How does a binder grip a surface where opposite charges sit side by side and the greasy patches lie among them? That is the problem posed by this site on a putative uroporphyrin-III C-methyltransferase from Lactobacillales. A loop carrying acidic and hydrophobic side chains runs beside helices bearing lysine, arginine and glutamate, and any polar group a binder covers needs compensation for the water it loses.

The target sequence is: MTKIKLVRIYEHEQPAGYRILVDRLWPRGKSKKDANLDEWVKEIGPSTELRKWFNHDDTKYPEFRQKYIAELEHNPVTVSFVTRVKDELAKQDVLFLYGAKNKEHNQAVVLKEYVEQRL

The starting binder, a nanobody, is: QVQLVESGGGLVRTGGSLRLSCAASGSISDDFNAKWYRQAPGLQREWIATIRNSGSTSYASSVEGRFTGSRENEETVYLYLNNLEPEDTAVYYCEVRIWASFESYWGQGTQVTVSS

Computed backbone of the complex, before any changes:
Amino acid sequence: MTKIKLVRIYEHEQPAGYRILVDRLWPRGKSKKDANLDEWVKEIGPSTELRKWFNHDDTKYPEFRQKYIAELEHNPVTVSFVTRVKDELAKQDVLFLYGAKNKEHNQAVVLKEYVEQRL
Amino acid sequence: QVQLVESGGGLVRTGGSLRLSCAASGSISDDFNAKWYRQAPGLQREWIATIRNSGSTSYASSVEGRFTGSRENEETVYLYLNNLEPEDTAVYYCEVRIWASFESYWGQGTQVTVSS
Repeated sequence: MTKIKLVRIYEHEQPAGYRILVDRLWPRGKSKKDANLDEWVKEIGPSTELRKWFNHDDTKYPEFRQKYIAELEHNPVTVSFVTRVKDELAKQDVLFLYGAKNKEHNQAVVLKEYVEQRL
Repeated sequence: QVQLVESGGGLVRTGGSLRLSCAASGSISDDFNAKWYRQAPGLQREWIATIRNSGSTSYASSVEGRFTGSRENEETVYLYLNNLEPEDTAVYYCEVRIWASFESYWGQGTQVTVSS
């Protein structure tokens, strides 16, 4: 059974699967060759305003989650993104790659939950 | 905007080889991954190879070890078909998927026919 996995792009070992970078900004220090992406869907990431407001402040995470979900609901690429992930899950695991250091409180966590509810 | 043109197909005997190419009729300025597919008569189109922007490749089990994909530059992708069998007879298509968008470009297909 295939699943969505969250993978920090800087991890030394990375599992097999369809590799989607879900950060709006390119991760510092990664070459495109080393990233070895299947897709970079930067428009699915949180807005610049929301990222700056959150500023990696864990105390803001519950509100960040609500705000990011609201952005996803109004984002014109969301339906296409969910459809793409659903199609690839029929074949293989899908990896949501992200750069944030906090593995538990980041946008990829929110996005995974969002997409899973709509499969 | 940009169109892909496949070439290199033809009639070949069992055990023979061909080189397919997929070239843009213009310049692709964005990063992309390329995929090869084939469709035999009466069957659904089947994925057979992926050539990523990094140069890394993946293959369907039906062609692994016999087919090799590569890319020469940002605009040309190859698929080398070796040890061809009659079951490889199909129209071969390339697809280019642009990073940072959902845009895909497809070629018209090139026929490969393998005779005994």

Every structure and outcome here is computed, and none is measured. Nanobody residues are numbered sequentially along the chain, without an antibody scheme. Each mutant is compared with the parent sequence, meaning the best design up to that point.

Q: What does Asp31Glu + Asn33Arg do in the binder's CDR1 loop?

A: The mutant ranks lower. In the parent sequence, Asp31 forms a salt bridge with target Lys32, and Asn33 hydrogen-bonds to the backbone of target Leu37 and Asp38. Both replacements are longer and may overshoot those partners, but the mutant has no reliable modelled position in which to check.

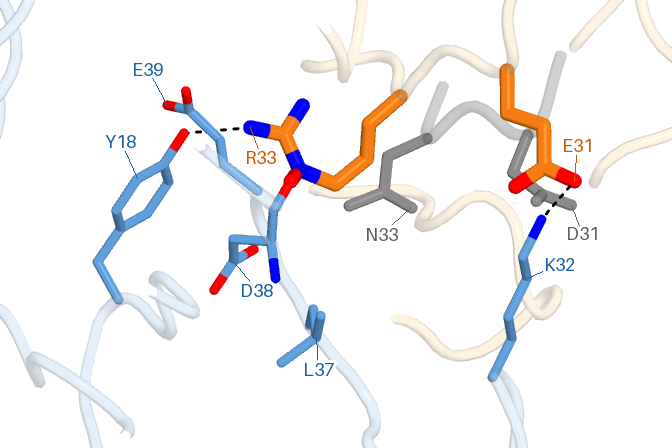
Asp31Glu + Asn33Arg near target Lys32, Leu37 and Asp38, with old side chains gray, new ones orange and target residues blue. Each close-up shows one of several predicted models, with close polar atoms joined by dashes; the text goes by what most predictions agree on, which may be fewer bonds.

Q: How about two large aromatics, Asp31Trp + Arg97Trp?

A: This pair is predicted to be harmful. Binder Arg97, in CDR3, normally hydrogen-bonds to target Tyr18 and pairs with target Glu88. Tryptophan can replace neither that salt bridge nor the one from Asp31, which may be why no convincing complex emerges.

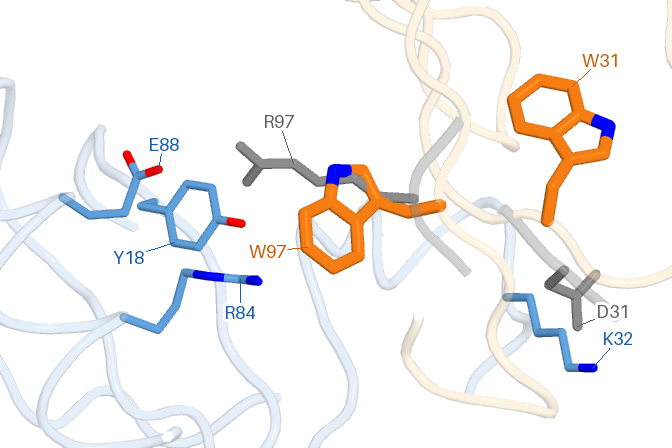
Asp31Trp + Arg97Trp laid onto the parent's pose, with target Tyr18, Lys32, Arg84 and Glu88.

Q: What happens with Asp31Ile + Ala100Pro?

A: It ranks lower, and its placement is uncertain. Isoleucine offers no charge to target Lys32. Binder Ala100 shares a backbone-to-backbone hydrogen bond with target Trp40, which proline, rigid and lacking an amide hydrogen, could disturb.

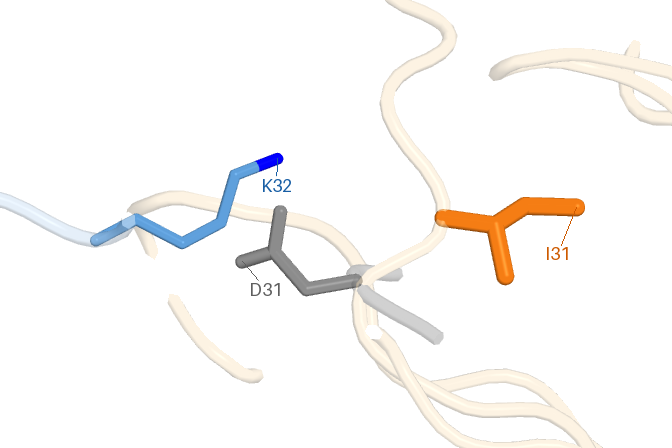
Asp31Ile beside target Lys32.

Q: How does the chemically conservative Asn33Gln + Trp99Phe fare?

A: Together the changes are predicted to be harmful. Binder Trp99, in CDR3, rests against target Trp26, Lys32 and Leu37. A smaller ring may cover that patch less well, while glutamine's extra carbon may misplace the amide that meets the target backbone. The mutant's geometry is too uncertain to confirm either idea.

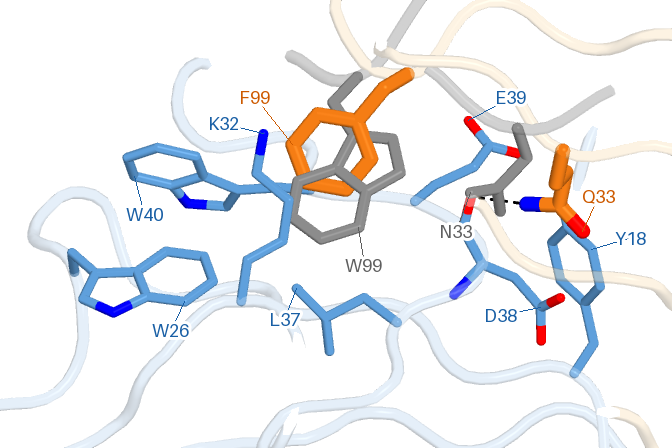
Asn33Gln + Trp99Phe among target Trp26, Lys32, Leu37 and Asp38.

Q: In CDR2, what comes of Arg52Ile + Ser54Gly?

A: The parent sequence ranks higher. Its Arg52 makes a salt bridge with target Asp38, while its Ser54 touches target Lys33 and Asn36 and hydrogen-bonds to the latter. The mutant gives up both polar side chains and finds no dependable position on the target.

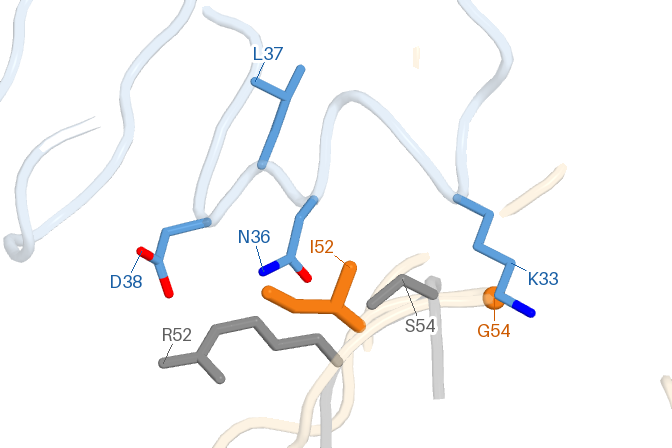
Arg52Ile + Ser54Gly near target Lys33, Asn36 and Asp38.

Q: And Ala100Pro + Ser104Thr in CDR3?

A: This mutant ranks lower, with no trustworthy bound arrangement. Binder Ser104 has no lasting contact with the target, so suspicion falls on proline and the backbone bond to target Trp40, although the two changes are not separated.

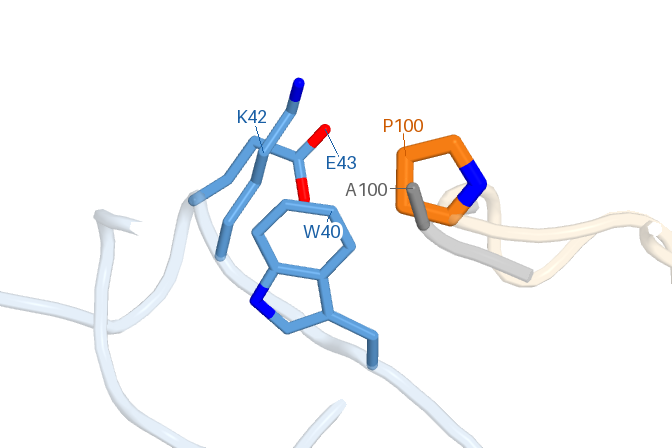
Ala100Pro near target Trp40, Lys42 and Glu43.

Q: What is the effect of Asn33Lys + Phe102Ser?

A: It is predicted to be harmful. Binder Phe102, in CDR3, lies against target Val41, Ser80, Phe81 and Arg84, a partly hydrophobic surface that little serine would probably leave exposed. Lysine may also be too long for the backbone contacts of binder position 33. Where the mutant sits remains unresolved.

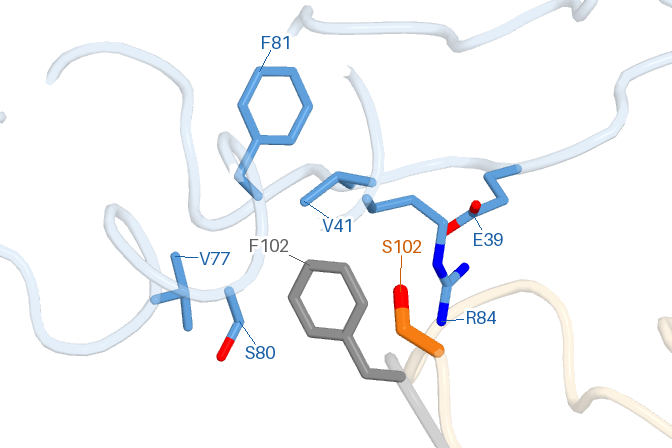
Phe102Ser laid onto the parent's pose, with target Val41, Ser80, Phe81 and Arg84.

Q: What does Asp31Pro do alone?

A: It ranks lower, so the starting nanobody remains the parent sequence. Proline removes the charge that pairs with target Lys32 and also restricts the CDR1 backbone. With no reliable complex to inspect, either could be responsible.

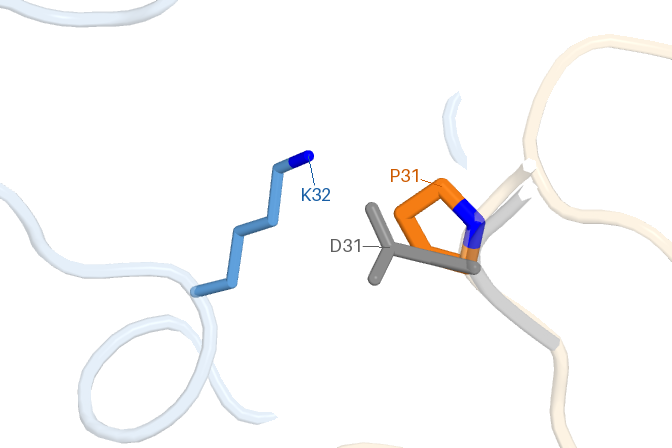
Asp31Pro beside target Lys32.

Q: How does Phe102Met + Glu103Gly compare?

A: It ranks higher and becomes the parent sequence. Met102 keeps the contacts with target Val41, Ser80 and Arg84, drops the one with Phe81, and adds a hydrogen bond from its own backbone to Arg84. Binder position 103 has no steady contact before or after. A flexible hydrophobic side chain beside a glycine may let CDR3 settle against the helix, but the credit belongs to the pair.

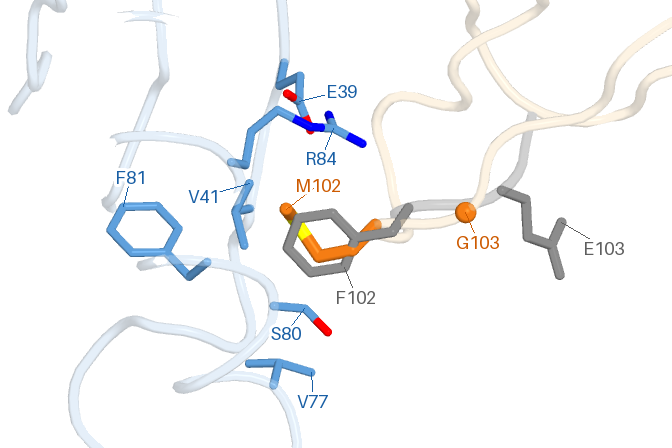
Phe102Met + Glu103Gly near target Val41, Ser80, Phe81 and Arg84.

Q: What about Asn33Thr on its own?

A: This change is predicted to be very helpful, and it is carried forward. Thr33 retains the hydrogen bond to the backbone of target Asp38, while losing the bond to Leu37 and the packing against Asp38.

The gains appear at other binder residues. Arg52 now leans on target Asn36, and Trp99 leaves target Trp26 and Lys32 to press against Asp38 and hydrogen-bond to its backbone. The shorter threonine plausibly lets its neighbours fit the target loop more closely.

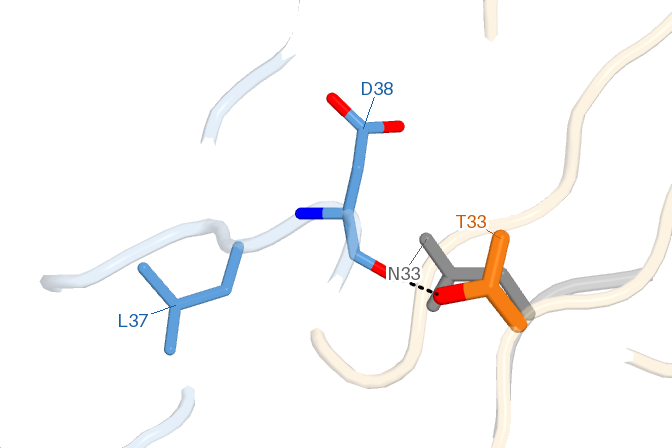
Asn33Thr beside target Leu37 and Asp38.

Q: Where does Arg52Ala + Ser56Asp land?

A: It ranks far lower. Ala52 loses the salt bridge to target Asp38 and only grazes Asn36. Asp56 trades serine's hydrogen bond with target Asn36 for a salt bridge with target Lys33. Ion pairs are apparently not interchangeable here, since the new one fails to offset the losses.

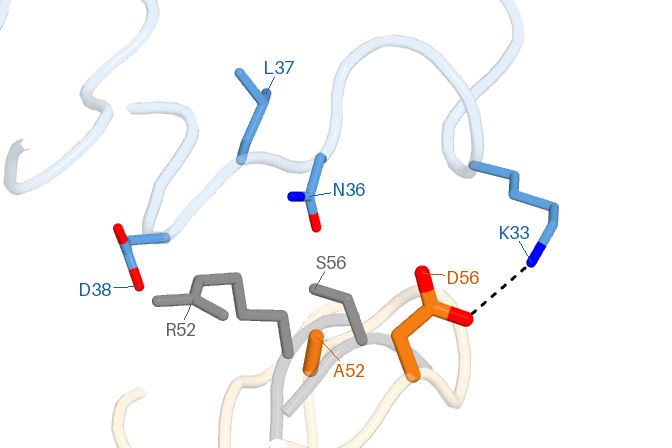
Arg52Ala + Ser56Asp near target Lys33, Asn36 and Asp38.

Q: What follows from Thr33Gln + Arg97Met?

A: The combination is predicted to be very harmful. Gln33 still hydrogen-bonds to target Asp38, but no longer to its backbone, and binder Arg52 slips off target Asn36. Met97 touches target Glu39 and Arg84 but forfeits arginine's bonds to Tyr18 and Glu88.

Removing Arg97 does take a positive charge away from the neighbourhood of target Arg84 and Lys91. Binder Lys35 then picks up Glu88, though it too comes close to Lys91, and the exchange does not rescue the mutant.

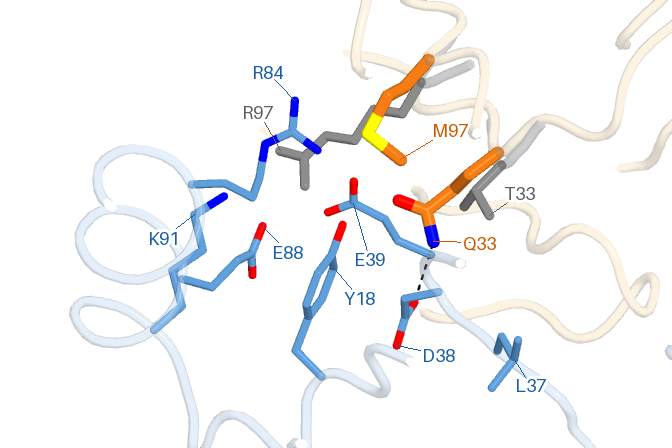
Thr33Gln + Arg97Met with target Tyr18, Asp38, Arg84 and Glu88.

Q: How does CDR2 respond to Ser54Ala + Ser56Lys?

A: The mutant ranks higher, and both changes join the parent sequence. Ala54 gives up serine's contacts with target Lys33 and Asn36 and sits against Lys32. Lys56 lies along target Asn36 and hydrogen-bonds to it through the binder backbone, replacing the bond from Ser56. Added packing may outweigh the loss of two hydroxyls, though neither change is tested alone.

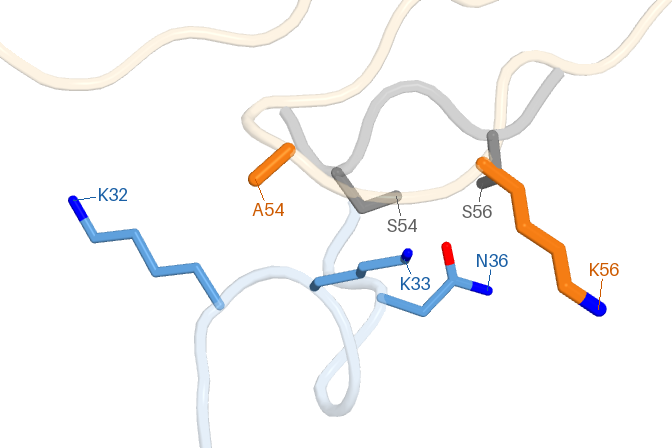
Ser54Ala + Ser56Lys near target Lys32, Lys33 and Asn36.

Q: What does Lys56Gly + Thr57Val bring?

A: The pair is predicted to be harmful. Gly56 loses both the packing and the hydrogen bond with target Asn36, while binder position 57 makes no steady contact either way. Binder Ala54 gains a contact with target Lys33, evidently too little to compensate. Even a backbone bond may depend on a side chain to hold the loop in place.

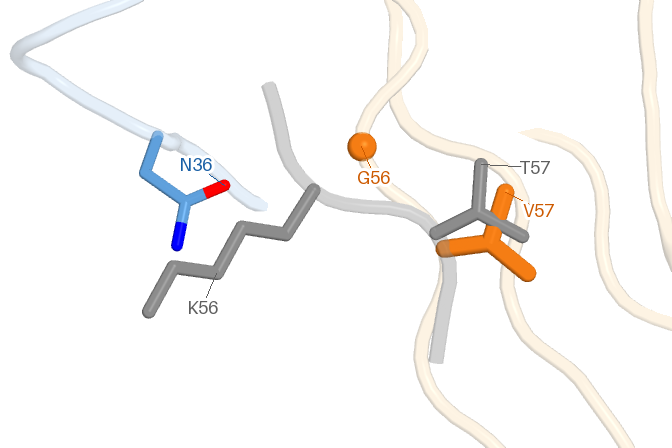
Lys56Gly + Thr57Val beside target Asn36.

Q: How does Asp31Arg + Thr50Ile turn out?

A: It ranks far lower. Arg31 reaches target Trp40, but puts a positive charge beside target Lys32 where there was a salt bridge. Binder position 50 only brushes the target in either form, and binder Arg52 and Lys56 each lose an interaction with target Asn36. Charge repulsion is a likely contributor, without clearing isoleucine of blame.

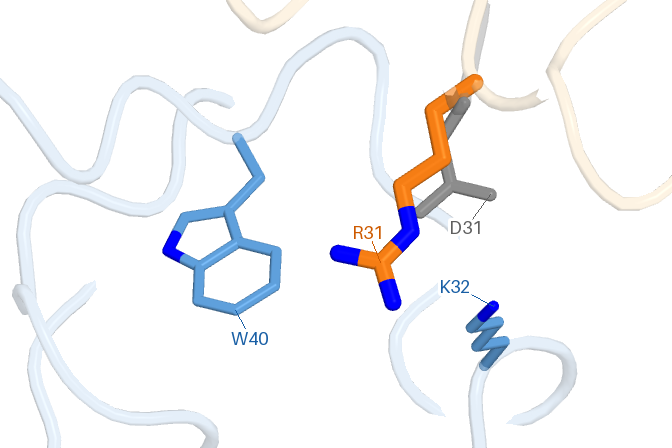
Asp31Arg near target Lys32 and Trp40.

Q: What is the result of Ala54Gly + Ala100Pro?

A: These changes are predicted to be very harmful. Gly54 loses the contact with target Lys32 and scarcely reaches Lys33, and binder Lys56 loses its backbone bond to target Asn36. In this parent sequence Ala100 only skims target Trp40 and Glu43, so Pro100, which meets target Lys42, has no bond to Trp40 to break. Altered loop shapes are a possible explanation.

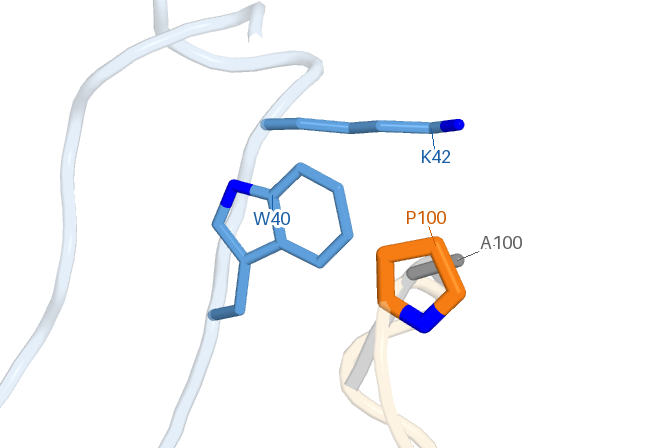
Ala100Pro near target Trp40 and Lys42.

The best design overall carries Asn33Thr + Ser54Ala + Ser56Lys + Phe102Met + Glu103Gly. It ranks far higher than the starting nanobody, and its interface is predicted with confidence.

Its sequence is: QVQLVESGGGLVRTGGSLRLSCAASGSISDDFTAKWYRQAPGLQREWIATIRNAGKTSYASSVEGRFTGSRENEETVYLYLNNLEPEDTAVYYCEVRIWASMGSYWGQGTQVTVSS

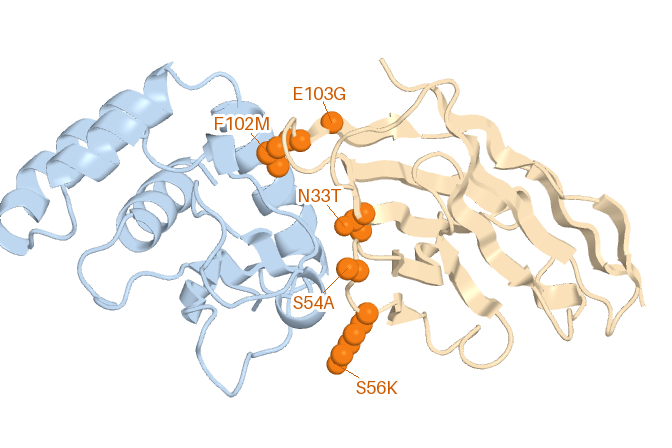
The whole final complex, with the target pale blue, the binder pale orange and side chains that differ from the start as orange spheres.

So what does this target want? The predictions favor matched charges at three binder positions: Asp31 for target Lys32, Arg52 for target Asp38, and Arg97 for target Glu88, with a further hydrogen bond to Tyr18. At binder position 33 they favor a compact threonine that bonds to the target backbone, the only gain traced to a single change.

For packing, they favor binder Trp99 across the target loop from Leu37 to Trp40, and Met102, next to Gly103, against target Val41, Ser80, Arg84 and, in the final model, Phe81 again. In CDR2, Ala54 and Lys56 together cover target Lys32 and Asn36.

The predictions disfavor removing or reversing the three paired charges, long side chains at binder position 33, a smaller ring at 99, serine at 102, glycine at 54 or 56, and proline at 31 or 100. Most of those warnings come from paired changes, so they are less certain for any one residue.